Mutations in a nanobody against 3-deoxy-manno-octulosonate cytidylyltransferase

The nanobody covers a surface of loops and helices on 3-deoxy-manno-octulosonate cytidylyltransferase from Pseudomonadota, including a proline-rich loop and the helix after it near the C-terminus. All structures and effects on binding described here come from computation, not experiment.

Target: MSFSYHIVIPARFDSQRLPGKPLLDIAGKPLIQRVYECAQQSDADSITVATDNQEIFDRVEAFRGVVYMTRKDHLSGTDRVAEATQLLGLAEDALVLNLQGDEPLISPVLINQVAQALVNAPDVMISSACCPIESLAEYQDPNVVKVVRNQRRLAAYFSRAPIPWIRDEGSSDRSGMRWSDAYRHLGIYAYRVGYLTRFCELPPAPTELTEKLEQLRALWYGDAIMVCDAKEIPGPGVDTAQDLRRVVEYFESLPAQIDKND

Starting nanobody: EVQLQESGGGLVQAGGSLRLSCAASGRTLSIFLMGWFRQAPGKEREFVAEILVRLGGTYYADSVKGRFTISRDNAKNTVYLQMNSLKPEDTAVYYCAAARASSWEYAYWGQGTQVTVSS

Predicted complex (target, then binder):
Amino acid sequence: MSFSYHIVIPARFDSQRLPGKPLLDIAGKPLIQRVYECAQQSDADSITVATDNQEIFDRVEAFRGVVYMTRKDHLSGTDRVAEATQLLGLAEDALVLNLQGDEPLISPVLINQVAQALVNAPDVMISSACCPIESLAEYQDPNVVKVVRNQRRLAAYFSRAPIPWIRDEGSSDRSGMRWSDAYRHLGIYAYRVGYLTRFCELPPAPTELTEKLEQLRALWYGDAIMVCDAKEIPGPGVDTAQDLRRVVEYFESLPAQIDKND
Amino acid sequence: EVQLQESGGGLVQAGGSLRLSCAASGRTLSIFLMGWFRQAPGKEREFVAEILVRLGGTYYADSVKGRFTISRDNAKNTVYLQMNSLKPEDTAVYYCAAARASSWEYAYWGQGTQVTVSS
């Protein structure tokens, strides 16, 4: 809590499954506002939306959020965050957390934790988080990213494959199964600003392209990623119309609250 | 691993009521969504009701709105389906389901409990 970090929320208009996703209504507020207000519950020194779209820009200004226009031709949200750090004039040794614009149920505790993990590891350029794998099905699911870490909790590898491989299986469904030593990666990252700029200039790595996992670029070039054990597991993100309905129900079920003017 | 066990099914006359229970065990702390589905003979499994755990937000299929109520007892890690004004069309095997941690995807399923509504 005695350290400084900055949140950047990349938000672009185009989404194949939910057109205009950042602007979709969630119980009276747009999705991007829900994410922004969740970030406001963290200990971050600043929160900034980075977007390529004027309508998103205007909506963030309307709820008094901080927003910057960024280039339309970015290939990733990470590139957009890197541009935003330059527009904000952040020093190379400043810490930035990339908060996805479609995660209105992210944990402010987890946000602070990921930032703290980077502060506590001065030789590390990226931090992230993981949680235990809960089932054999999860361990085997290629849409679930697994991470193996060394004793310092630095990532050894991330993969869609089931890692670490369980050699001594009897029944993988029994209590104490070795898949329970596997960890699910949570896609939240903090960076040192100077490193993030260099990261975005590095060519994509072969393993990154094969796995479709951007963080493997760092490992390919010999850079360390700290992966902490999440203290709070985030709620799910919004990717489909059904996800949106469920998130709307979540916010509609909260106790009535009065928004303050500021 | 999350394990789900349904109970409370049985035979009831049309207009009657039943209460189904689903006890969850295992690693349940990260589950945001639980629900009930049903499958009549020769038909596909269909959604009945779901509850956002911890906050109690609920959602129902149109065919059961106003007649069925889903609820949760957090102390017992149990989800209930109160079924009132039952119709013969409600006859099915009822399945409890839970979403994967940090996901909206239903990934854990109980073995099912039979509900039969006689006319």

Numbering is sequential along each chain, without an antibody scheme. Initially, CDR1 lies against target I133, E134 and I233 to P236, and CDR2 meets the helix bearing R245, R246, E249 and Y250. CDR3 touches both the proline-rich loop and that helix. Each mutant is compared with the parent, the best design so far.

1. With E50Q in CDR2 and A101Q and S102Y in CDR3, predicted affinity falls. No reliable pose emerges. In the parent, E50 forms salt bridges with target R245 and R246, while A101 and S102 hydrogen-bond to target R184 and P234. Losing the charge or crowding the loop could each be responsible.

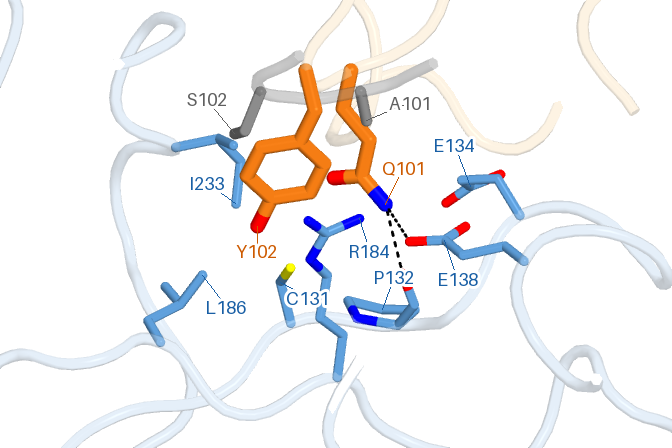
S102Y and A101Q near target E138, R184 and I233, with old side chains gray, new ones orange and target residues blue. These views use one predicted model apiece and draw its polar contacts as dashes; the description keeps to bonds found in a majority of the models.

2. The mutant carrying F32N in CDR1 and L55F in CDR2 is inferior by the score, and its placement is uncertain. Binder F32 had rested on target P234, G235 and P236, and L55 on target Y250 and L254. Asparagine probably covers the prolines poorly, although the bulkier F55 may also contribute.

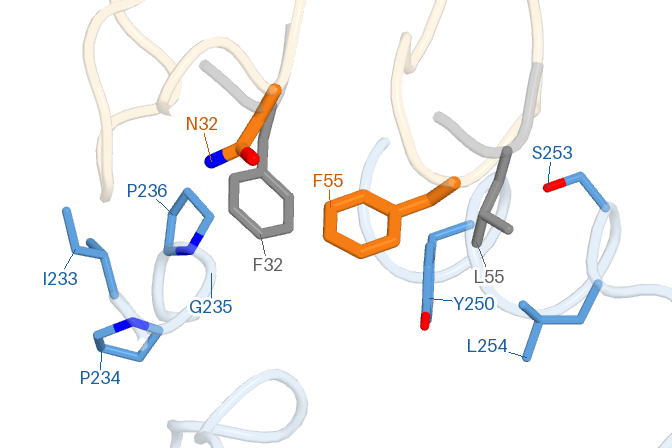
L55F and F32N with target P234, P236, Y250 and L254.

3. R27S in CDR1 and Y108F in CDR3 together lower predicted affinity. The parent's R27 hydrogen-bonds to the backbone of target I133 and lies against E134, while its Y108 touches target S135. Serine shortens the reach and phenylalanine removes a hydroxyl, but without a dependable model neither can be singled out.

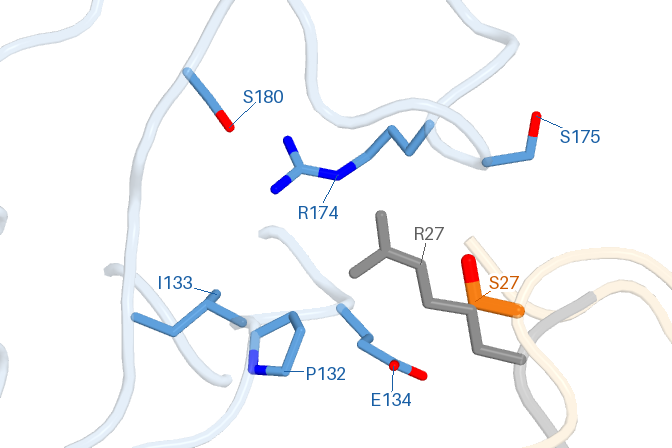
R27S beside target P132, I133 and E134.

4. With Y59R in CDR2 and A101S in CDR3, predicted affinity rises sharply, and this mutant becomes the parent. Y59 had leaned on target R245. R59 instead forms a salt bridge with target E249 and lies along R246 and Y250, despite sharing the charge of R246. S101 touches target I233, where A101 had made a backbone hydrogen bond to R184.

The nanobody also shifts: its E50 gains a hydrogen bond and packing with target Y250, and its R54 bonds to the backbone of target I106. Binder L33, L55 and R100 lose packing against target R246, Y250 and E138, respectively. The new polar contacts plausibly outweigh these losses, but neither mutation is tested alone.

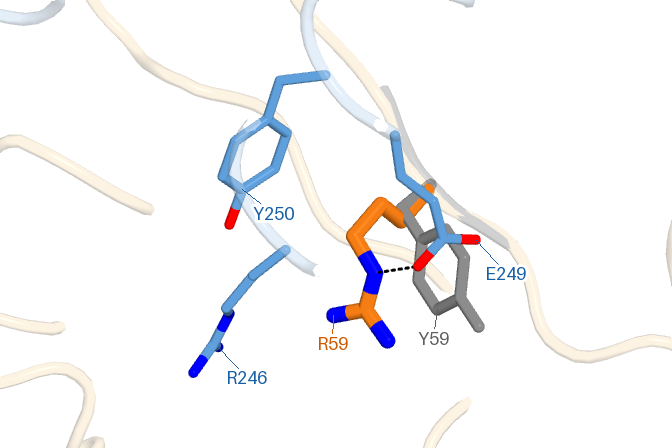
Y59R with target R246, E249 and Y250, the old binder laid onto the new pose.

5. Combining E50L in CDR2 with S103F and W104V in CDR3 gives a mutant that is far inferior by the score. It has no trustworthy pose. Leucine cannot reproduce the bonds from E50 to target R246 and Y250. Valine is much smaller than W104, which covered target L105, P236, R246, V247 and Y250 and hydrogen-bonded to D243. F103 adds bulk where serine only grazed target P236.

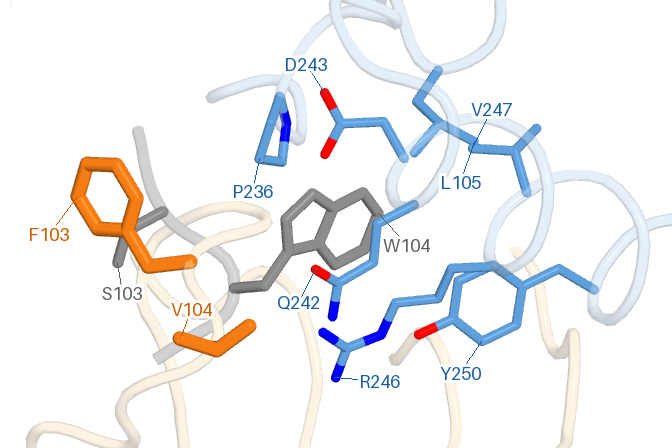
W104V and S103F near target P236, R246 and Y250, the mutant laid onto the parent's pose.

6. Predicted affinity falls steeply with L29W and S30L in CDR1 plus G57D in CDR2. The binding mode is unresolved. S30 had hydrogen-bonded to target E134, which a leucine side chain cannot do. L29 only brushed target A230 to I233, and G57 target Y250, S253 and L254, so larger residues may not fit there.

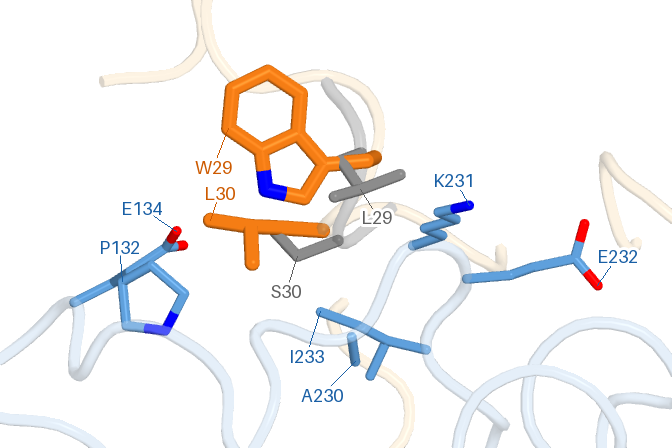
L29W and S30L near target E134, K231 and I233, the mutant laid onto the parent's pose.

7. R54N and R59Y in CDR2, together with W104F in CDR3, cause a large fall in predicted affinity. No convincing complex results. The two arginines had formed salt bridges with target E232 and E249, and phenylalanine lacks the ring NH with which W104 can bond to target D243. Removing several polar links at once is a likely cause.

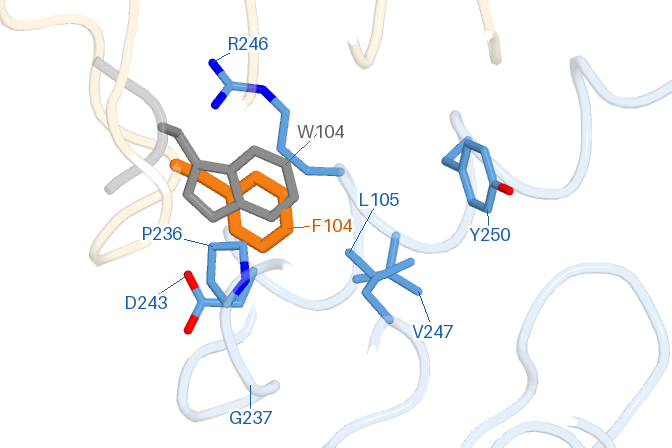
W104F among target L105, P236, D243 and Y250.

8. The single CDR2 mutant L52M is inferior by the score. Methionine lies against target Y250 as leucine did, but the nanobody moves. Binder L29 and L55 gain packing on target I233 and Y250, while E50 loses its hold on Y250 and R54 its bond to target I106. Leucine's shorter, branched shape may better support those polar contacts.

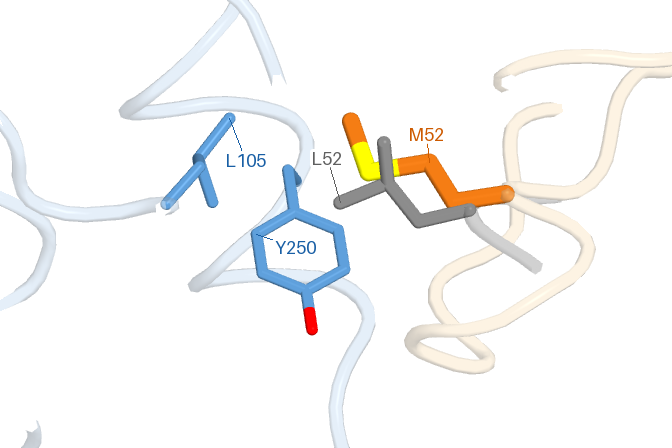
L52M beside target L105 and Y250.

9. With L29F in CDR1 and W104Y and A107V in CDR3, predicted affinity rises, and all three are carried forward. F29 settles against target K231, which leucine had only skimmed. Y104 retains packing on target P236, R246 and Y250 but gives up L105, V247 and the D243 hydrogen bond. Binder position 107 makes no persistent contact before or after. The source of the gain is not isolated, but tryptophan appears dispensable.

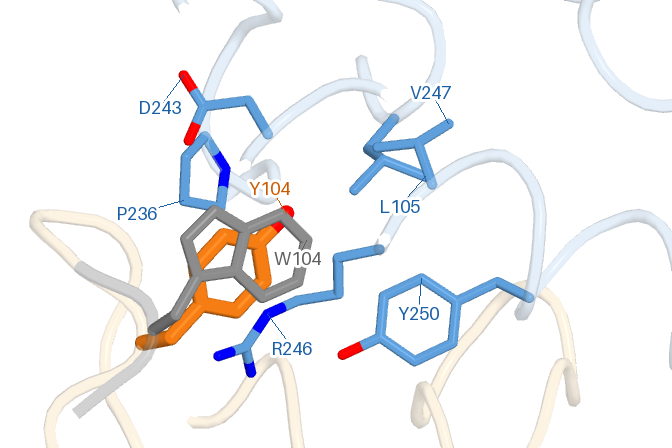
W104Y with target P236, D243, R246 and Y250.

10. S30H in CDR1 with S103N in CDR3 is inferior by the score. H30 lies against target P132 and I233, whereas serine lightly touched E134 and I233. N103, like the serine before it, only grazes target P236. These contacts do not explain the decline.

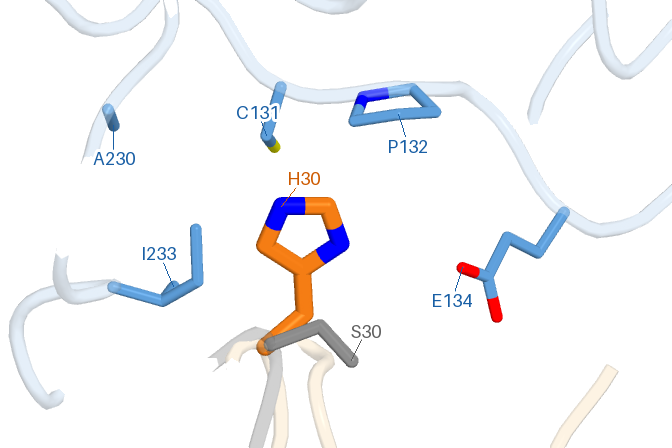
S30H near target P132, E134 and I233.

11. R100G in CDR3 raises predicted affinity, giving a new parent. The arginine had rested on target E134 and formed a salt bridge with E138, while glycine makes only marginal contact with E134. Lost contacts cannot account for a gain; glycine may instead relieve crowding or let the loop sit more comfortably.

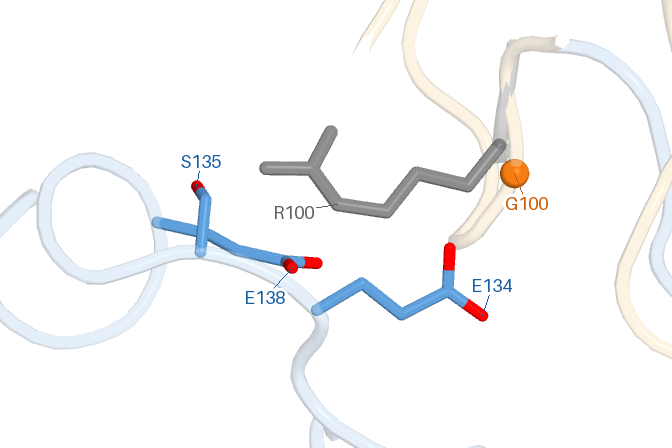
R100G beside target E134, S135 and E138.

12. Predicted affinity falls markedly with Y104T in CDR3. Threonine still touches target P236 and R246 but no longer meets Y250. The pose changes: binder F29 and F32 gain packing on target I233 and Y250, while R27 leaves target P132 and E50 loses its packing and hydrogen bond with Y250. The large ring probably helps set the nanobody's position against the helix.

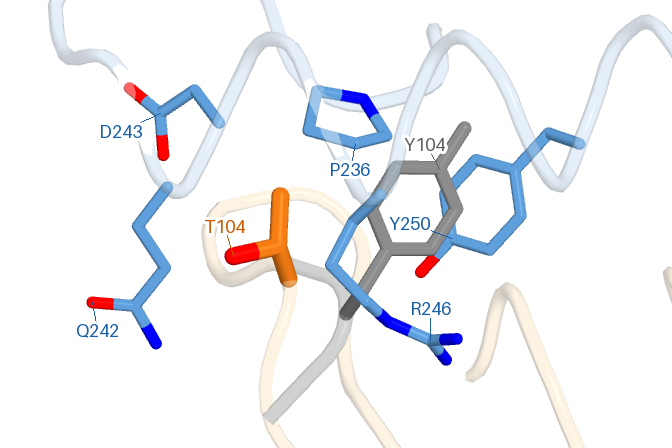
Y104T with target P236, R246 and Y250, the old binder laid onto the new pose.

13. G57Q in CDR2 is far inferior by the score. The mutant cannot be placed with confidence. Glycine sits at the edge of contact with target Y250, S253 and L254, so there may be no room for glutamine, or the loop may need a backbone shape that favors glycine.

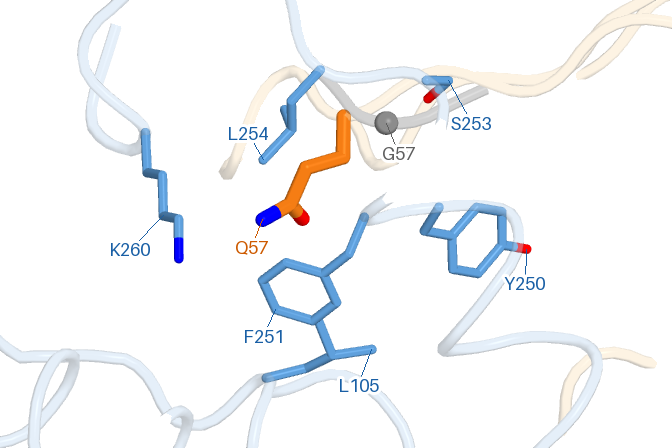
G57Q near target Y250, S253 and L254.

14. Pairing G57V in CDR2 with S101V in CDR3 lowers predicted affinity greatly. Again, no reliable pose is found. The parent's S101 hydrogen-bonds to target E138 and, through its backbone, to R184. Valine removes the hydroxyl, although replacing G57 could be enough to explain the result.

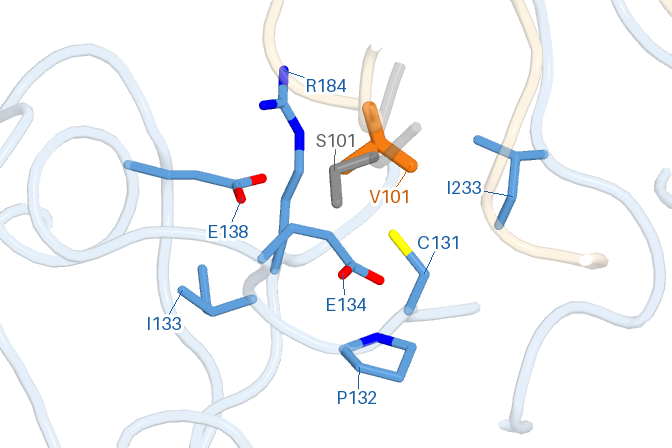
S101V near target E138, R184 and I233.

15. The mutant with L52V and G57R in CDR2 and S101I in CDR3 is much inferior by the score. Its orientation is uncertain. Valine shortens a side chain that lay against target L105 and Y250, and isoleucine cannot replace the serine's bond to target E138. The effects are inseparable, but all four replacements of G57 accompany large losses.

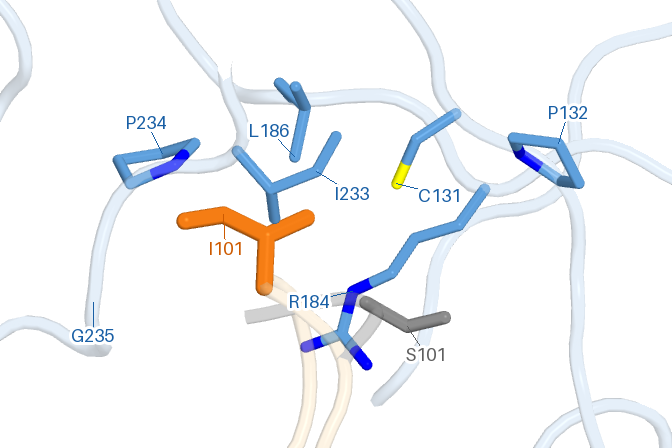
S101I near target R184, I233 and P234, the mutant laid onto the parent's pose.

16. With Y104V in CDR3, predicted affinity falls sharply. Valine touches the same target residues as tyrosine, P236, R246 and Y250, but the nanobody shifts. Binder E50 loses its salt bridge with target R246 and its contacts with Y250. New packing of binder R27, F29 and F32 on target S180, I233 and Y250 does not compensate. As with threonine, a small side chain seems unable to maintain the pose.

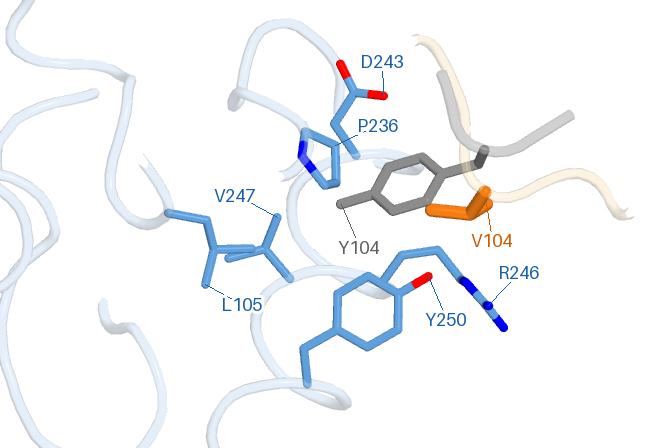
Y104V with target P236, R246 and Y250.

The best design is mutant 11, which carries L29F, Y59R, R100G, A101S, W104Y and A107V. It is far superior to the start by the score, and its interface is modelled with confidence.

Final nanobody: EVQLQESGGGLVQAGGSLRLSCAASGRTFSIFLMGWFRQAPGKEREFVAEILVRLGGTRYADSVKGRFTISRDNAKNTVYLQMNSLKPEDTAVYYCAAAGSSSYEYVYWGQGTQVTVSS

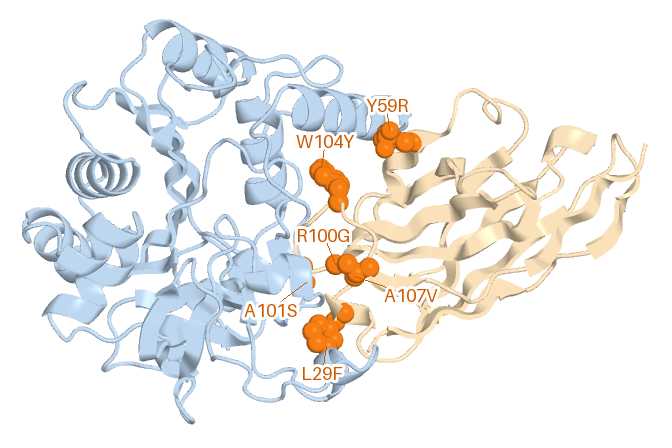
The final complex, with the target pale blue, the binder pale orange and side chains that differ from the start as orange spheres.

The predictions favor a binder anchored on target R246, E249 and Y250. A large aromatic residue at binder position 104 covers P236, R246 and Y250, and an acid at 50 bonds to R246 and Y250. Leucine at binder 52 lies against target L105 and Y250, with glycine favored at 57 and, over arginine, at 100.

Other preferences rest on combined mutations and are less certain. Arginines at binder 54 and 59 pair with target E232 and E249, and phenylalanine at 32 covers target P234 to P236. Serines at binder 101 and 102 hydrogen-bond to target E138, R184 and the P234 backbone.

The predictions argue against small residues at binder 104, replacing G57, methionine at 52, and extra packing that comes at the cost of the bonds between binder E50 and the target helix.